# Editing a helical minibinder against a HybE family chaperone

The site posed a mixed chemical problem: a binder had to cover aromatic and aliphatic side chains while also satisfying arginines, aspartates and exposed backbone groups. The target was a [NiFe] hydrogenase assembly HybE family chaperone from Rhodocyclus tenuis, and the binder was a 67-residue, three-helix miniprotein. All structures and binding outcomes were computational estimates, and none was measured.

Target sequence: MPAIGNSPSASPAIAPAAPAVSGALHLHRDNPSTLLEAVFGDVGRQRMAGLPFLNPRLRVEAVDFADWQGHWLGVLITPWAMNLLLLPASEQGWPRLTQGAIRRVAFAAGNYDFVASVDARLGELHTCSLFSPVLEFADQDSARQTARAARIALTTLDDLAAVDTHAAGEISAPLSRRDFLRRAWR

Starting binder sequence: QDPFEAFLEFFTGKEDVTEEEFEEFLEEMMEELKEHLEERSPDPEENEFILNMLKHDFRHMFRQLQQ

The binder's first two helices lay against the target's loop around Leu51 and Phe53. Its second helix and the following turn surrounded the target's Arg47, and its third helix ran across the target's strands. Each trial edited the working design, the best binder found up to that point.

## Trial 1: His56Ile and Met61Thr

For the His56Ile/Met61Thr variant, predicted binding strength fell sharply. In the third helix, Ile56 still touched the target's Val115. Thr61 hydrogen-bonded to the backbone of the target's Ser132 but lost methionine's packing against that residue and Phe131. A short polar side chain may have covered this patch poorly, although the edits were not tested separately.

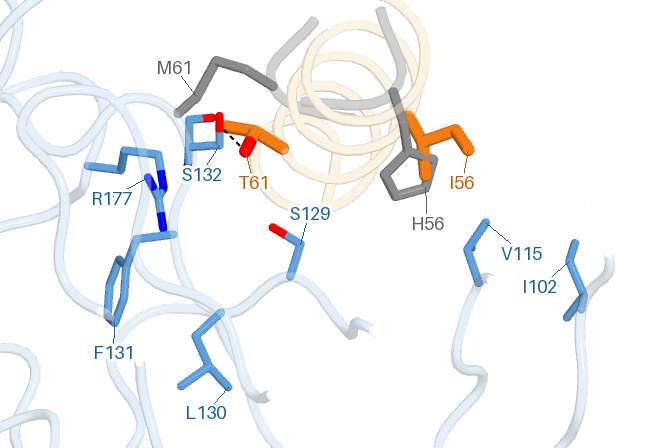
His56Ile and Met61Thr near the target's Val115, Phe131, Ser132 and Arg177, with old side chains gray, new ones orange and target residues blue. Only one of the repeated predictions is pictured each time, with dashes for its possible hydrogen bonds; only those that persist from model to model count as bonds in the text.

## Trial 2: Leu37Ile and Phe49Lys

The Leu37Ile/Phe49Lys variant, set against the working design, was a weaker predicted binder. Ile37, in the second helix, stayed against the target's Arg47. In the third helix, Phe49 had nestled among the target's Phe40, Ser117, Val118, Asp119 and Leu125, whereas Lys49 met Gln99 and hydrogen-bonded to the Val118 backbone. Vacating this partly hydrophobic pocket was a plausible cost, as was the loss of several other binder contacts with Arg47.

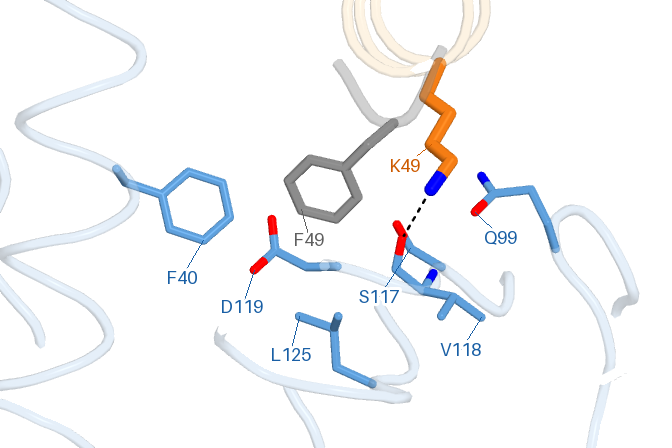
Phe49Lys with the target's Phe40, Gln99, Val118 and Leu125.

## Trial 3: Ser41Gly and Leu54Asn

The Ser41Gly/Leu54Asn variant was predicted to be a stronger binder, and it became the working design. In the turn before the third helix, Gly41 hydrogen-bonded through its backbone to the target's Arg47, which serine had also engaged. The binder's Leu37 gained a similar bond, and its Asp57 gained one to the target's Ser129. Asn54, in the third helix, only grazed the target's Met48 and Trp80, where leucine had rested. Glycine's flexibility may have helped the turn fit around Arg47, but neither edit could be credited alone.

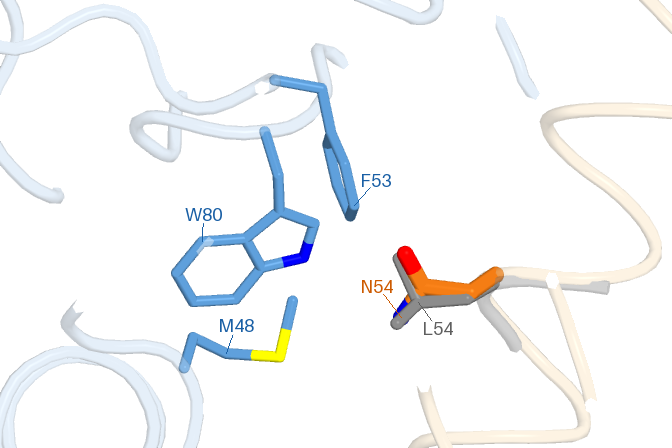
Leu54Asn beside the target's Met48, Phe53 and Trp80.

## Trial 4: Phe4Tyr and Asp57Asn

Following Phe4Tyr and Asp57Asn, the target was expected to be bound less well. In the first helix, Tyr4 kept contact with the target's Pro52 and Phe53 but lost Leu51. Asn57, in the third helix, remained near the target's Ser129 and Ser132 but lacked aspartate's hydrogen bonds to Asn83 and Ser129. The carboxylate may have been the better acceptor for these groups.

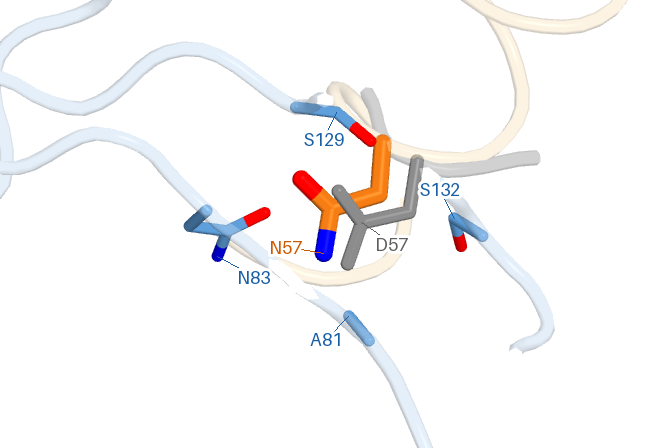
Asp57Asn among the target's Asn83, Ser129 and Ser132.

## Trial 5: Phe4His and Glu45Arg

Once Phe4His and Glu45Arg were made, the modelled grip on the target loosened. His4 touched the target's Pro52 and hydrogen-bonded to its backbone, but gave up Leu51 and Phe53. Position 45, early in the third helix, had little contact before or after. Reduced hydrophobic coverage was a possible cause, though an effect of the charge reversal could not be excluded.

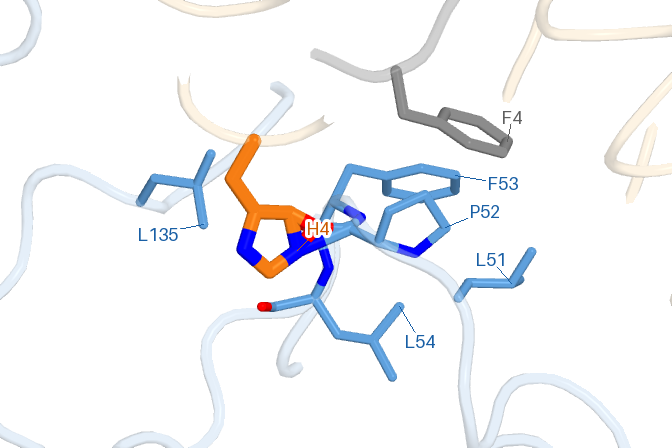
Phe4His near the target's Leu51, Pro52 and Phe53, with the old binder overlaid on the new pose.

## Trial 6: Phe4Tyr and Leu8Ile

Phe4Tyr with Leu8Ile destabilized the predicted complex. Tyr4 again lost the target's Leu51, this time reaching Leu135 and Trp185. One helical turn away, Ile8 touched the target's Trp185, whereas leucine had touched Phe53. The new contacts apparently did not compensate for reduced coverage of the loop.

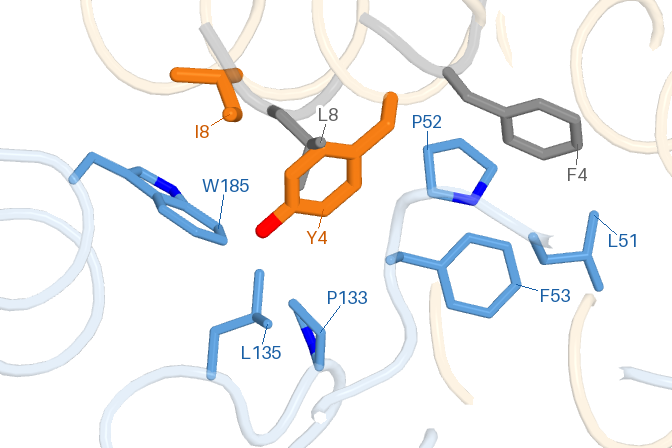
Phe4Tyr and Leu8Ile with the target's Leu51, Phe53, Leu135 and Trp185.

## Trial 7: Leu37Val and Glu46Gln

For the Leu37Val/Glu46Gln variant, computed binding strength held about steady, and the working design was retained. Val37 kept the backbone hydrogen bond to the target's Arg47 but lost leucine's packing. In the third helix, Gln46 replaced salt bridges to the target's Arg47 and Arg121 with a hydrogen bond to Arg47. A neutral partner for this arginine thus seemed adequate, at least in this combination.

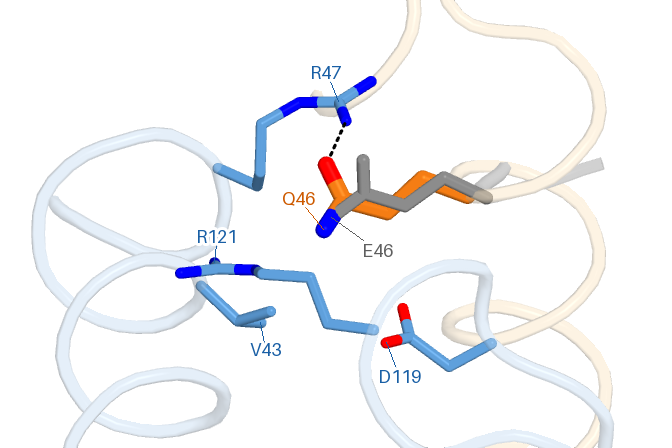
Glu46Gln near the target's Arg47, Asp119 and Arg121.

## Trial 8: Met53Ile and Gln64Lys

The Met53Ile/Gln64Lys variant, compared with the working design, was a stronger predicted binder and replaced it. Both edits lay in the third helix. Ile53 rested against the target's Ser117, whereas methionine had reached Phe40 and Thr127. Position 64 stayed peripheral, brushing the target's Leu130 instead of Arg177.

The binder also settled differently. Its Phe4 moved from the target's Leu51–Phe53 stretch to Pro133, its Phe7 took up the target's Phe53, and its Pro3 met the target's Glu136. This reseating may have mattered more than the edited residues' own contacts, which did not explain the gain.

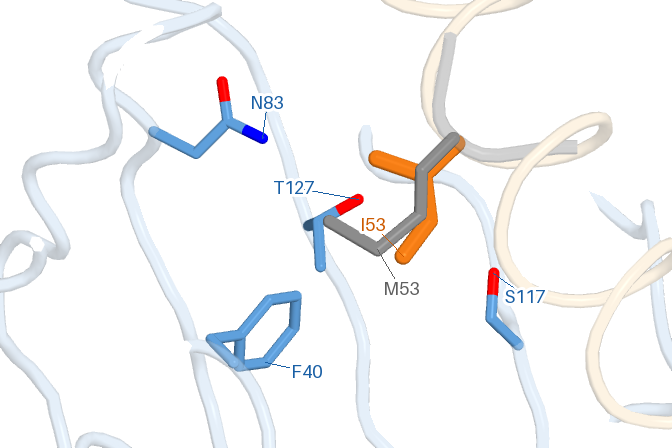
Met53Ile with the target's Phe40, Ser117 and Thr127.

## Trial 9: Phe4Tyr and Leu33Ile

The Phe4Tyr/Leu33Ile variant was computed to be a weaker binder than the working design. Tyr4 left the target's Pro133 for the Leu51–Phe53 stretch, while Ile33, in the second helix, exchanged the target's Met48 for Phe53. As the binder moved, its Phe7 lost the target's Phe53 and its Arg63 lost a salt bridge to the target's Asp113. These losses probably outweighed new contacts near the target's C-terminus.

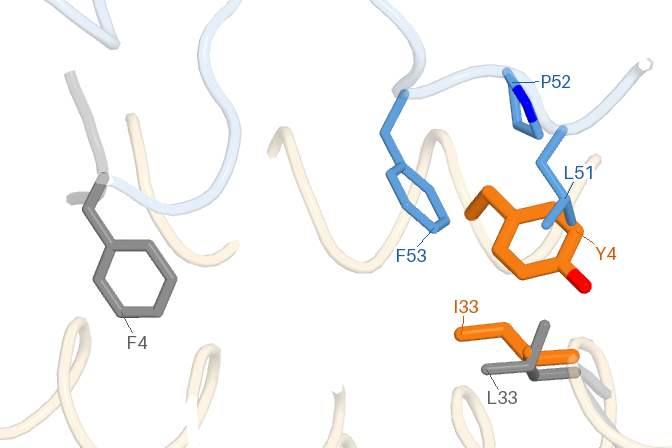
Phe4Tyr and Leu33Ile near the target's Leu51, Pro52 and Phe53, with the old binder overlaid on the new pose.

## Trial 10: Phe4Tyr and Arg40Lys

Following Phe4Tyr and Arg40Lys, the target was predicted to be bound far less well. Lys40, in the second helix, lay against the target's Arg47 as arginine had. Tyr4 moved from the target's Pro133 to Pro52 and Phe53, and the binder's Phe7 lost both Phe53 and Pro133 in the altered pose. Displacement of the first helix offered a possible explanation, though not clearly for the size of the drop.

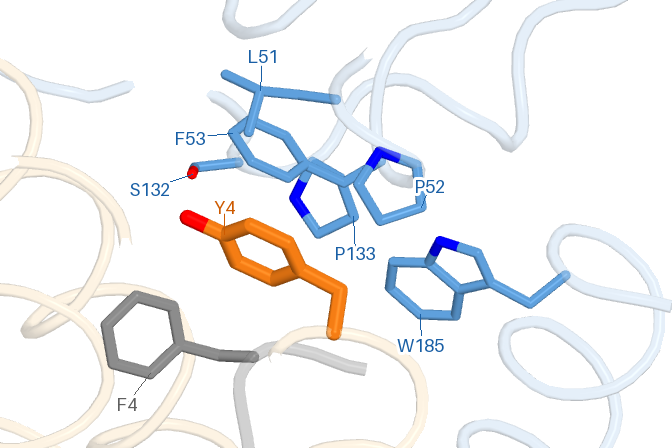
Phe4Tyr with the target's Pro52, Phe53 and Pro133.

## Trial 11: Phe7Leu and Asn47Thr

Once Phe7Leu and Asn47Thr were introduced, the binder was expected to hold the target more loosely. Thr47, in the third helix, preserved the hydrogen bond to the target's Arg47. Leu7 made no lasting contact where phenylalanine had bridged the target's Phe53 and Pro133, and the binder shifted, drawing its Phe4 off Pro133. The larger, flat ring seemed better suited to that gap.

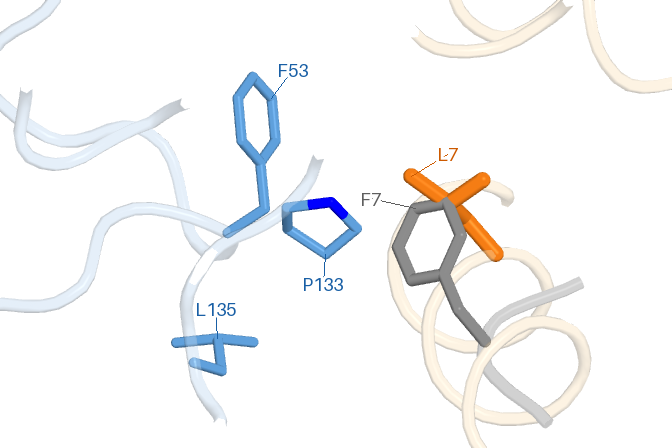
Phe7Leu beside the target's Phe53, Pro133 and Leu135.

## Trial 12: Phe4Thr and Lys64Trp

Phe4Thr with Lys64Trp strongly destabilized the modelled complex. Thr4 touched the target's Trp185 instead of Pro133. Trp64, unlike the peripheral lysine, lay against the target's Arg177 and Leu181 and made a backbone hydrogen bond to Arg177. The binder repositioned, and its Met61 lost the target's Phe131. Contacts with the target's tail again appeared to be a poor trade.

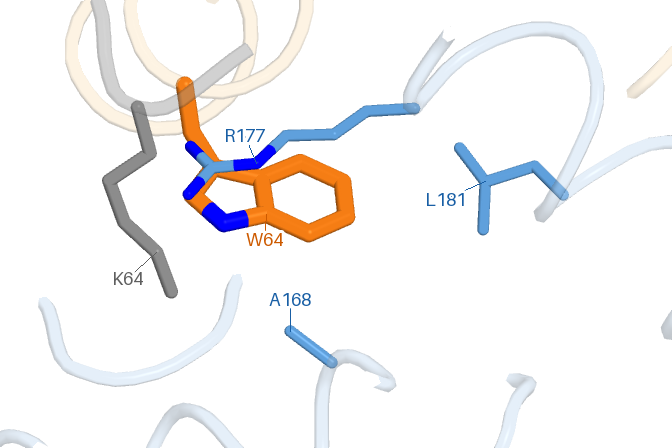
Lys64Trp near the target's Arg177 and Leu181, with the old binder overlaid on the new pose.

## Trial 13: Leu37Gln and Asn52Tyr

For the Leu37Gln/Asn52Tyr variant, predicted binding strength dropped steeply, and the binder could not be placed reliably. Leu37 had flanked the target's Arg47. Asn52, in the third helix, had touched the target's Gln99 and hydrogen-bonded to Ser117 and the Ala116 backbone. Tyrosine may have been too bulky for this polar niche, but the uncertain structure left the cause open.

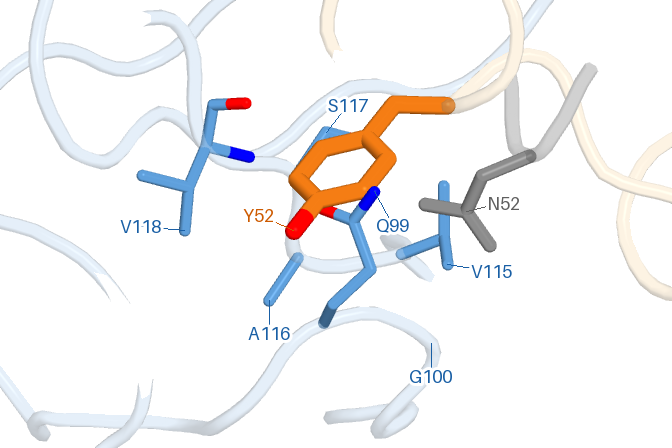
Asn52Tyr near the target's Gln99, Ala116 and Ser117, with the variant overlaid on the earlier design's pose.

## Trial 14: Phe4Met and Phe49Tyr

The Phe4Met/Phe49Tyr variant, set against the working design, was a much weaker predicted binder and adopted a different pose. Met4 lost the target's Pro133 and found no stable partner. Tyr49, like lysine earlier, left the pocket by the target's Phe40 and Leu125 and met Gln99. Both results suggested that the pocket disfavored a polar tip, although neither edit at position 49 was tested alone.

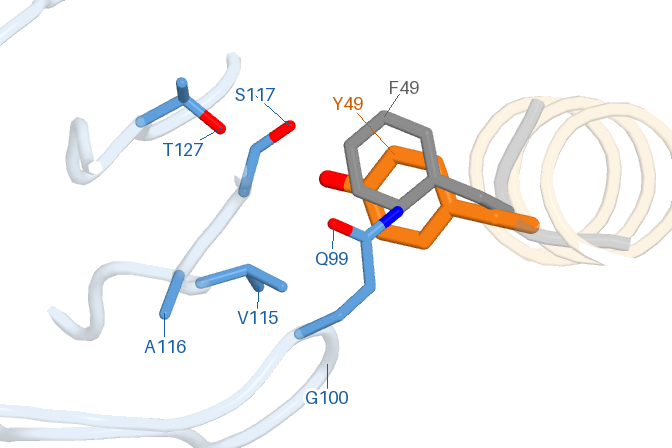
Phe49Tyr near the target's Gln99, Val115 and Ser117, with the old binder overlaid on the new pose.

## Trial 15: Pro3Ala and Asn47Ser

The Pro3Ala/Asn47Ser variant was predicted to be a far weaker binder. Ala3, at the start of the first helix, lost proline's contact with the target's Glu136. Ser47 only skimmed the target's Arg47, without the hydrogen bond that asparagine and threonine had made. The binder also moved, taking its Phe4 and Phe7 off the target's Pro133, so either change could have contributed.

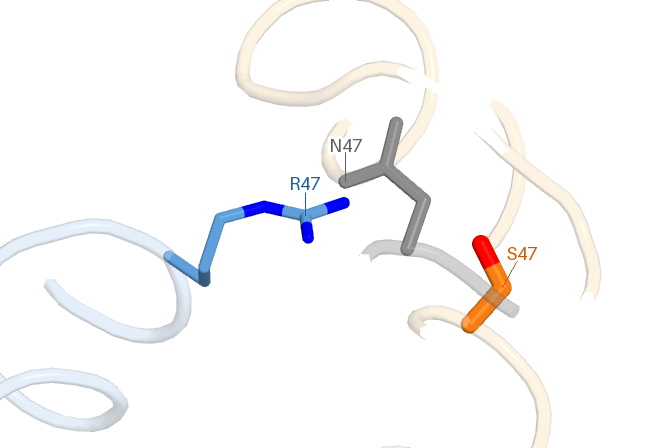
Asn47Ser beside the target's Arg47.

## The final design

The best design came from trial 8 and carried Ser41Gly, Met53Ile, Leu54Asn and Gln64Lys. Its predicted binding was far stronger than that of the starting design, and its interface was modelled with confidence.

Final binder sequence: QDPFEAFLEFFTGKEDVTEEEFEEFLEEMMEELKEHLEERGPDPEENEFILNINKHDFRHMFRKLQQ

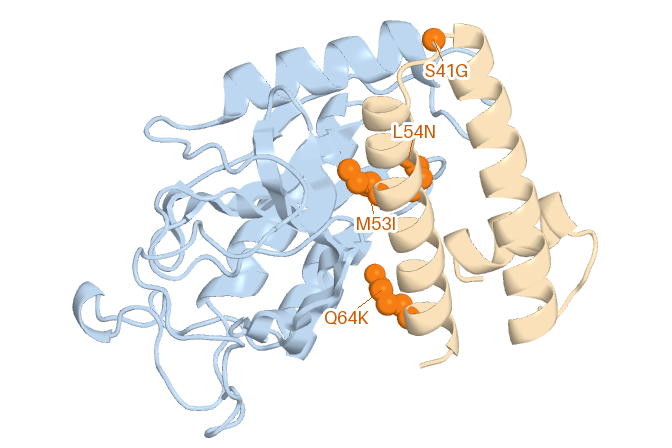
The final complex, with the target pale blue, the binder pale orange and side chains that differ from the start as orange spheres.

## What the predictions favored at this target

Because edits came in pairs, each preference was an inference. The predictions favored phenylalanine at binder position 49, in the pocket by the target's Phe40 and Leu125, and at positions 4 and 7, against the target's Pro133 and Phe53. They also favored a long hydrophobic side chain, Met61, over the target's Phe131.

The target's Arg47 was best served by hydrogen-bond acceptors: the binder's Asn47 side chain and its backbone at Leu37 and Gly41. A charge at binder position 46 appeared dispensable. Along the target's strands, the favored binder residues were compact and polar, with Asn52 facing Ser117 and Asp57 facing Asn83 and Ser129.

The predictions argued against replacing the three phenylalanines, even with tyrosine at 4 or 49, against a bulky ring at 52, and against gaining contacts with the target's C-terminal tail at the expense of the main site.